A glutamate partway along one strand is the most distinctive residue of this site, lying where the antibody's heavy-chain CDR loops converge. It belongs to a ChsH2 C-terminal OB-fold domain-containing protein from Actinomycetota. The structures here were modeled, and every verdict on binding is a prediction drawn from them, with nothing measured.

Target sequence, possibly a single domain: MPDPRPQVDTSEGPLVVGVKCRSCRHPMATPRPVCAACGGQVEEAGFGPTGTVYASTVVRIAVGDRTPPYALAYVDLDDGPRILAHVAGAEVSAPAVESRVRLLAPRDGDVVVEVVA

Starting Fv: VH: QVQLQQSGPRLVRPSQTLSLTCAISGDSVNRTGSRWSWIRQSPSRGLEWLGRTASFLFPGNDYAVSVKSRITVNPDTSRNQFTLQLNSVTPEDTALYYCARSRVHANGSSLNDFDYWGQGTLVTVSS VL: QSALTQPASVSGSPGQSITISCTGTSSDIEAYVSFNWYQQHPDKAPKVLLYEDSKRASGVSSRFSGSKSGNTASLTISGLQAEDQADYHCSSLGDGNYIVFGGGTKLTVL

The two are predicted to dock like this:
């Protein structure tokens, strides 16, 4: 099974590499053969590096190999898709909704963001 | 800084195979978000995209219809390079051949412009 | 396969503005989503000027601007200078994710 997580390229700063619909411009954080919204052709696209927290939480129960506590956020990337990311430096409290964030290098394949001051 | 260095023969006889190599420094041939193309230029046809390496999303190579029966583009991760093989050449394949990189941009930008080019190799196909 | 049409040549005097057009010949709306522009001086590789119709590549002067209307993209060079004398090429993503170039335009600065 392919890794279901978004791929982050760091060569010229962190970007999510996904697809965008050629017809309706719908952004998708992970590869799909056709547009999830309209079924049209897709093309490779880069998203980020900045975005806005849509929702966040602190995970306190061990899941898989990850050691709690850690913060997760749904992040709306600017002009891009909503992604799930770990929030660096936020183990005790999650960032507020509408906090500005930017992508960092991935950690063990996980997407990571940090709050922008 | 990304640099693309081309090598290969400048004279090829009709019916033979044209082989060119593009060595990459400052990037990786298998990097996510980058794809690697061969483009040629002639007075009669201008710039002509020939084909590009596979990507995570498009695992087959993309080849221009005009050459797809004769072309192969292969990455070589161990040498950080990629090659062009064009079989059964004719004088109409005489052209200045370039390798080039395309790369994703921020803010939902598509991967279809070429930001770094090799120096060019003029290949003549003649008896 | 899609094709892009450019004028063979254009000319202008220093200080003037000139516009180079690039028109897709296919009516397929998906064929010409994003236009790119390249400058090529003699004996040099092309250099990207604009991508996604109007975005300037790093280091490109604001004298270069781009627009798109329907299947036609336009490159405008304002404040024309002698060093702008070059060939100019457009490209776009064609049907099936194939890349298509225009025939090129020779700009002469008089």
């Amino acid at each position: 099974m392919p890794d279901p997580r978004p791929q982050v390229d760091t060569s010229e700063g962190p970007l999510v590499v996904g697809v965008k619909c050629r017809s309706c411009r719908h952004p998708m954080a992970t590869p799909r053969p056709v547009c999830a919204a309209c079924g049209g052709q897709v093309e490779e696209a880069g998203f980020g590096p900045t975005g806005t927290v849509y929702a966040s939480t602190v995970v306190r129960i061990a899941v898989g190999d990850r050691t709690p506590p850690y913060a997760l956020a749904y992040v709306d990337l600017d002009d891009g898709p909503r992604i799930l990311a770990h929030v660096a430096g936020a183990e005790v409290s999650a960032p507020a909704v509408e906090s500005r964030v930017r992508l960092l290098a991935p950690r063990d394949g996980d997407v990571v963001v940090e709050v922008v001051a | 800084q990304v640099q693309l260095q081309q090598s290969g023969p400048r004279l090829v006889r009709p019916s033979q195979t044209l082989s060119l190599t593009c060595a990459i420094s400052g990037d990786s041939v298998n990097r996510t978000g980058s794809r690697w193309s061969w483009i040629r230029q002639s007075p009669s046809r201008g710039l002509e995209w020939l084909g590009r390496t596979a990507s995570f999303l498009f695992p087959g190579n993309d080849y221009a219809v005009s050459v797809k029966s004769r072309i192969t583009v292969n990455p070589d991760t161990s040498r950080n390079q990629f090659t062009l093989q064009l079989n059964s050449v004719t004088p109409e394949d005489t052209a200045l051949y370039y390798c080039a990189r395309s790369r994703v941009h921020a803010n939902g930008s598509s991967l279809n412009d070429f930001d770094y080019w090799g120096q060019g190799t003029l290949v003549t196909v003649s008896s | 396969q899609s094709a892009l049409t450019q004028p063979a040549s254009v000319s202008g005097s220093p200080g003037q503005s000139i516009t180079i057009s690039c028109t897709g010949t296919s009516s397929d709306i998906e064929a010409y989503v994003s236009f790119n522009w390249y400058q090529q001086h003699p004996d040099k590789a092309p250099k990207v000027l604009l991508y996604e119709d109007s975005k300037r590549a790093s280091g490109v002067s604001s004298r270069f601007s781009g627009s798109k209307s329907g299947n036609t993209a336009s490159l405008t060079i304002s404040g024309l200078q002698a060093e702008d004398q070059a060939d100019y090429h457009c490209s776009s993503l064609g049907d099936g994710n194939y890349i298509v170039f225009g025939g090129g335009t020779k700009l002469t600065v008089l």

H: and L: mark the heavy and light chains, and target residues have no prefix. Numbering is sequential along each chain.

That glutamate, E44, began with a salt bridge to H:R35, a hydrogen bond to H:S55 and packing from H:L57, H:F58 and H:L111. CDR-H3 made backbone hydrogen bonds with E44, G46 and G48, while the light chain gathered around R22. This Fv was the initial working design, and each mutant was compared with the working design of its time.

H:S109→A changed a CDR-H3 serine whose backbone paired with that of G46. Predicted binding was about the same, so serine stayed. Alanine made the same backbone bond, suggesting that the hydroxyl contributed little.

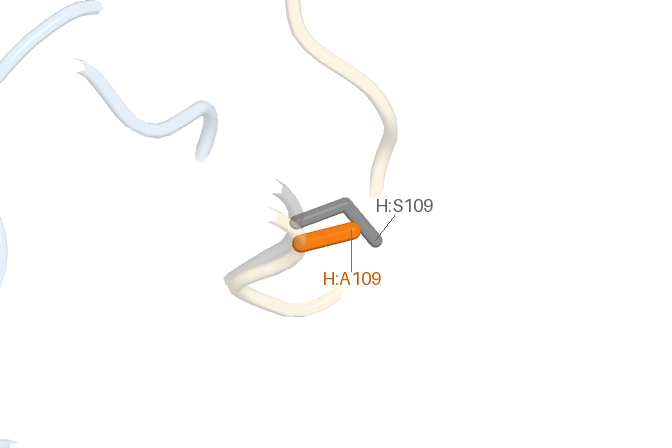
H:S109→A, with the old side chain gray and the new one orange; target residues, blue in close-ups, are too distant to appear here. Each close-up shows one of several predicted models, with close polar atoms joined by dashes; the text goes by what most predictions agree on, which may be fewer bonds.

H:R103→Q came together with L:E30→D. The CDR-H3 arginine had a salt bridge to D9 and a hydrogen bond to S11, while the CDR-L1 glutamate bonded to S23, Q41 and, through its backbone, R22. The calculation had no real preference, and neither mutation was kept. H:Q103 hydrogen-bonded to S11 and E12, and L:D30 retained only the R22 bond. H:R31 formed a salt bridge with D9, which may have offset the losses.

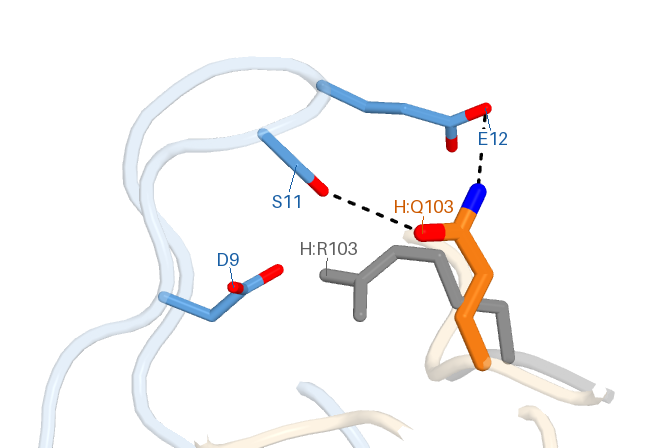
H:R103→Q beside target residues D9, S11 and E12.

L:G94→E put a side chain on a CDR-L3 glycine whose backbone bonded to R22. This mutant was disfavored by the calculation. The bond disappeared and the glutamate found no lasting partner. Although an acid near an arginine looks attractive, the loop probably relied on glycine's size or flexibility to present its backbone.

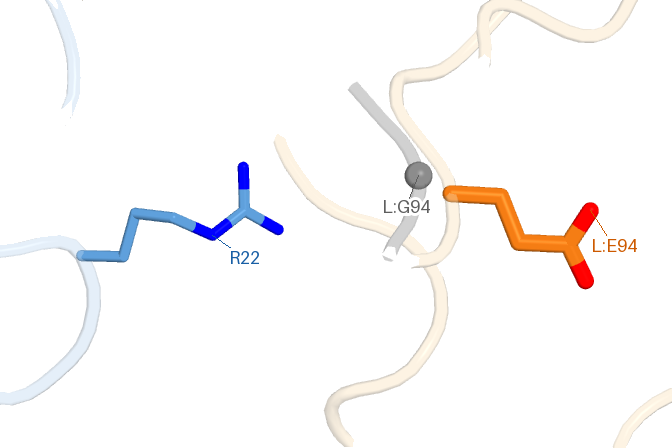
L:G94→E with target residue R22.

L:E30→N removed the charge from the residue contacting R22, S23 and Q41. Predicted binding hardly moved, and glutamate remained. Asparagine preserved the R22 and S23 bonds and rested against Q41, so the charge appeared dispensable.

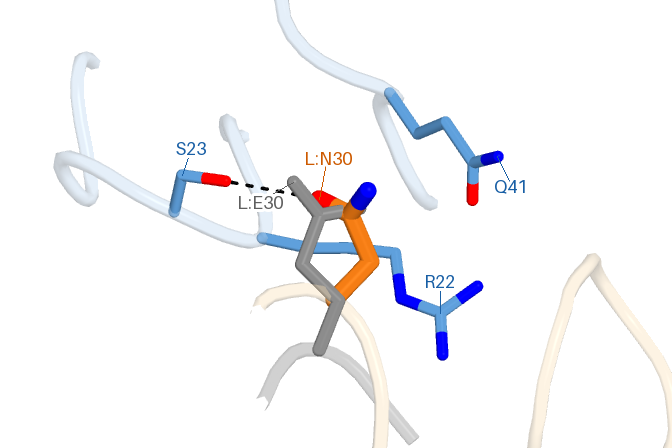
L:E30→N among target residues R22, S23 and Q41.

L:E30→Y replaced the same glutamate, alongside L:D95→T at a CDR-L3 aspartate that only grazed Q41. The pair came out level with the working design and was set aside. Tyrosine lay against R22, S23 and Q41, while threonine made no consistent contact. Every residue tried at L:30 kept the backbone bond to R22, which may explain the position's tolerance.

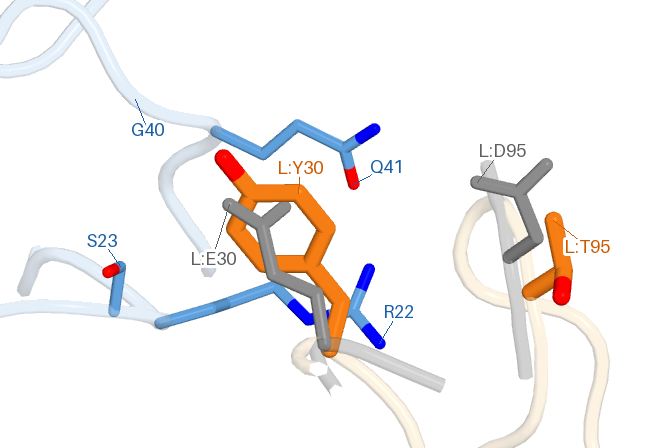
L:E30→Y and L:D95→T with target residues R22, S23, G40 and Q41.

L:A31→E introduced an acid where a CDR-L1 alanine had brushed R22. Predicted binding was essentially unchanged, so alanine stayed. The glutamate also made only glancing contact, with no salt bridge.

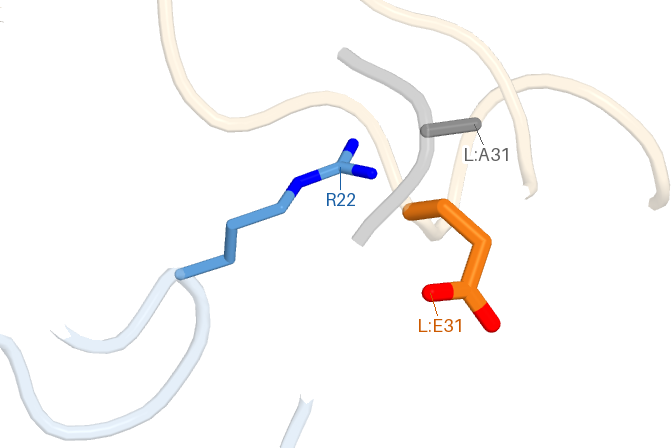
L:A31→E near target residue R22.

H:F58→V shrank a CDR-H2 side chain that leaned on E44. The calculation was indifferent, and phenylalanine was retained. Valine packed against E43 and E44, suggesting that a smaller hydrophobic group could do the ring's job.

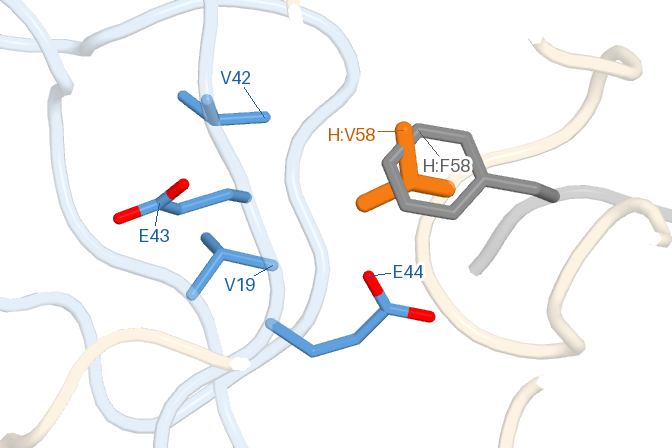
H:F58→V with target residues V19, V42, E43 and E44.

H:T32→I altered a CDR-H1 threonine resting on V17. Predicted binding was stronger, and this became the working design. Isoleucine reached Q7 as well as V17, and the neighboring H:G33 gained a backbone hydrogen bond to D9. Keeping the β-branch while adding nonpolar surface probably let it cover these strand residues more fully.

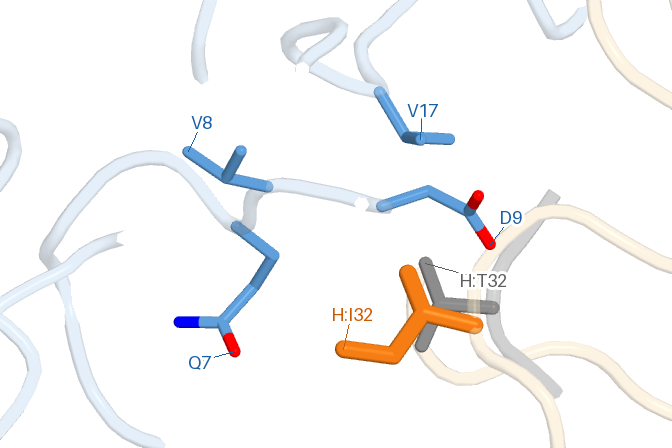
H:T32→I beside target residues Q7, V8, D9 and V17.

H:G33→L enlarged the glycine that had just gained that D9 bond. The calculation disfavored it, and glycine stayed. Leucine kept the bond and packed against D9, L15 and V17, but H:I32 lost Q7 and H:L57 lost V17 and G18. The added bulk seems to have made its contacts at its neighbors' expense.

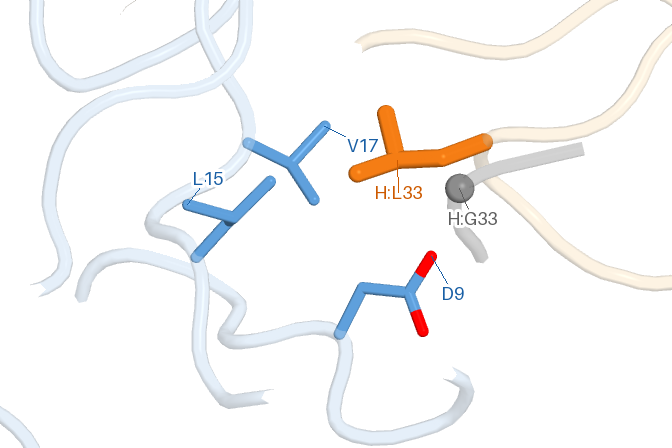
H:G33→L with target residues D9, L15 and V17.

H:N107→R changed a CDR-H3 asparagine that, in the working design, only skimmed G46, G48 and D78. The mutation was favored by the calculation and carried forward. Arginine formed a salt bridge with D79 and restored the backbone pairing with G48 seen in the starting Fv. A long, positive side chain plausibly suited this acidic target loop.

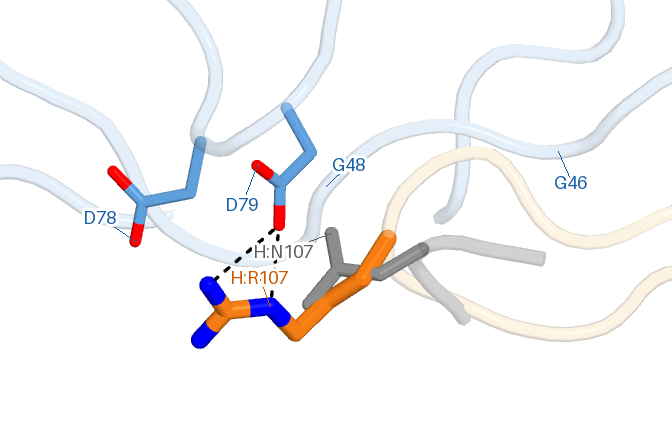
H:N107→R with target residues G46, G48, D78 and D79.

H:S109→R placed another arginine nearby, at the serine paired with G46. Predicted binding was weaker, so it was dropped. The backbone bond survived, but the side chain gained no partner, and the contacts of H:G33 with D9 and H:V104 with L15 were among those lost. Crowding is a possible cause, perhaps compounded by the positive charge of nearby K20.

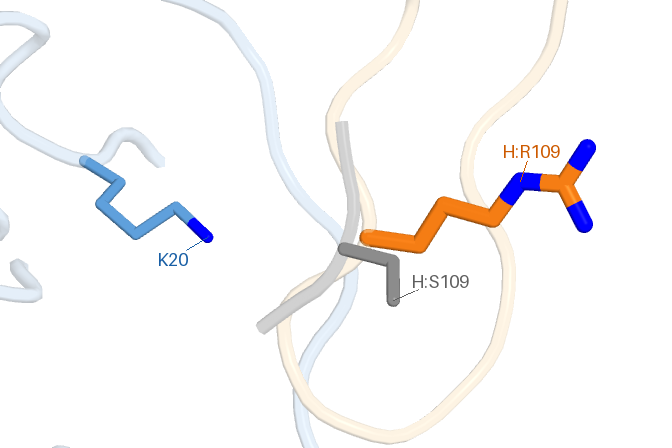
H:S109→R near target residue K20.

H:S109→Q was combined with L:N97→S. The serine had its G46 bond, and the CDR-L3 asparagine had hydrogen bonds to R22, Q41 and the V42 backbone. The calculation disfavored the pair, leaving the working design as it was. H:Q109 still paired with G46, but L:S97 had no stable hold on the target. Either glutamine's bulk or the missing light-chain bonds could have been responsible.

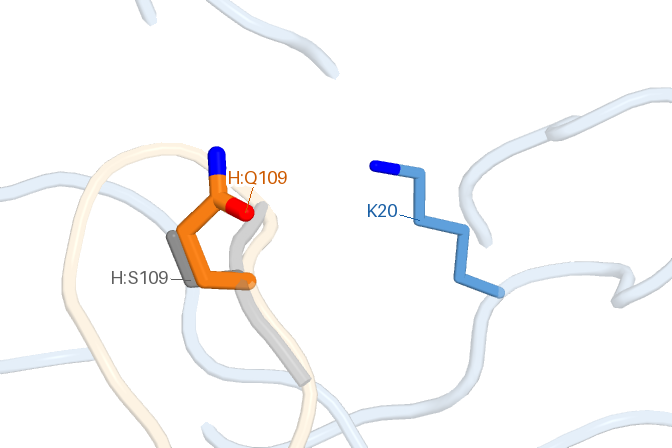
H:S109→Q near target residue K20.

H:S109→F put an aromatic ring at the position bonded to G46. This mutant had weaker predicted binding and was not kept. Phenylalanine lost the backbone bond and merely brushed K20, R25, A45 and G46. The hydrogen bond from H:S110 to E43 and a salt bridge from L:E52 to K20 also went, consistent with too little room for a large side chain.

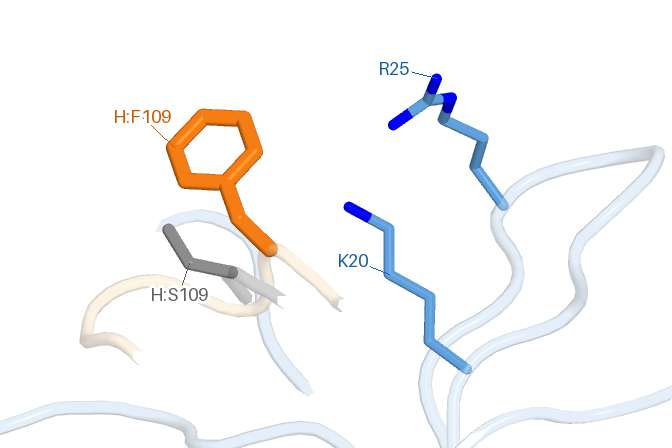
H:S109→F with target residues K20 and R25.

H:G108→N and H:S109→G changed adjacent residues that both paired with the G46 backbone, the glycine also bonding to K20. Together they were favored by the calculation and entered the working design. Those backbone bonds persisted, while H:N108 packed against F47 and D79 and hydrogen-bonded to the D79 backbone. Asparagine may have supplied the gain, or glycine may have eased the loop's fit, but neither was tested alone.

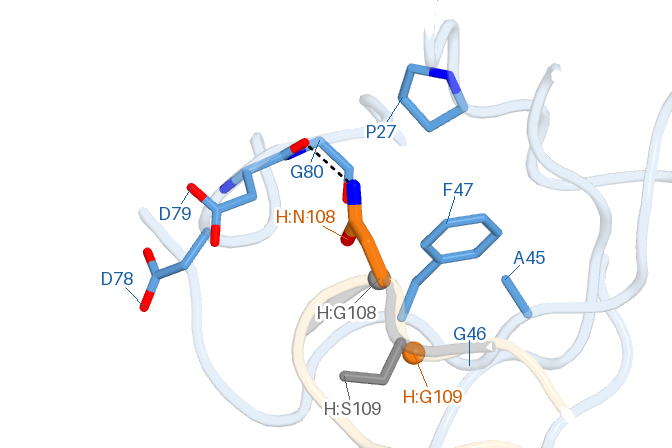
H:G108→N and H:S109→G with target residues including G46, F47, D78 and D79.

H:R35→E reversed the charge of the CDR-H1 arginine that bridged to E44. Predicted binding was far weaker, and arginine stayed. The mutant could not be placed reliably on the target, so its contacts are unknown. A likely explanation is that a salt bridge gave way to repulsion between two acids.

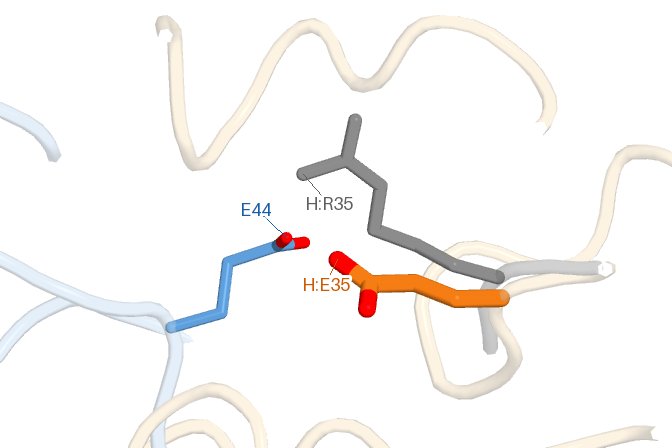
H:R35→E laid onto the working design's pose, with target residue E44.

The best design overall carried H:T32→I, H:N107→R, H:G108→N and H:S109→G. Its predicted binding was far stronger than that of the starting Fv, and its interface was modeled with confidence.

Final sequences: VH: QVQLQQSGPRLVRPSQTLSLTCAISGDSVNRIGSRWSWIRQSPSRGLEWLGRTASFLFPGNDYAVSVKSRITVNPDTSRNQFTLQLNSVTPEDTALYYCARSRVHARNGSLNDFDYWGQGTLVTVSS VL: QSALTQPASVSGSPGQSITISCTGTSSDIEAYVSFNWYQQHPDKAPKVLLYEDSKRASGVSSRFSGSKSGNTASLTISGLQAEDQADYHCSSLGDGNYIVFGGGTKLTVL

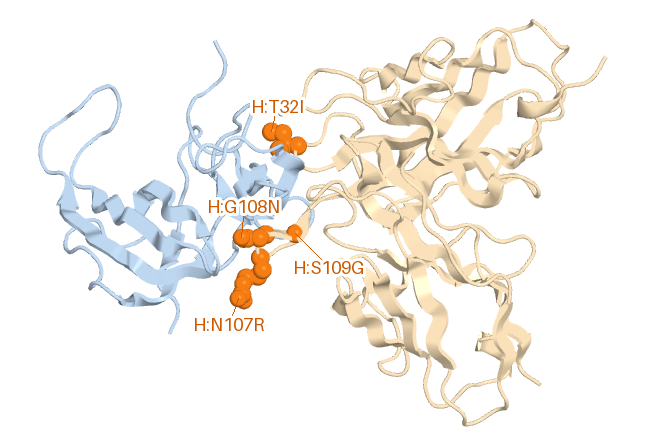
The whole final complex, with the target pale blue, the binder pale orange and side chains that differ from the start as orange spheres.

For this target, the predictions favor positive side chains facing the site's acids, most clearly H:R35 at E44 and H:R107 at D79. They also favor a CDR-H3 that pairs with the backbone at G46 and G48, with a small residue at H:109. The best version combined glycine there with asparagine at H:108. Isoleucine suits the patch at Q7 and V17 from position H:32, while H:L57, H:V104 and H:L111 supplied packing around E44 but were never varied. L:30 tolerated quite different side chains, and H:58 accepted valine.

The calculation argues against an acid at H:35, a large side chain at H:109, and replacing the glycines at H:33 and L:94, at least with the residues tried. Adding an acid near R22 brought no predicted benefit, and the best design held that arginine through light-chain backbone hydrogen bonds and packing from L:L93.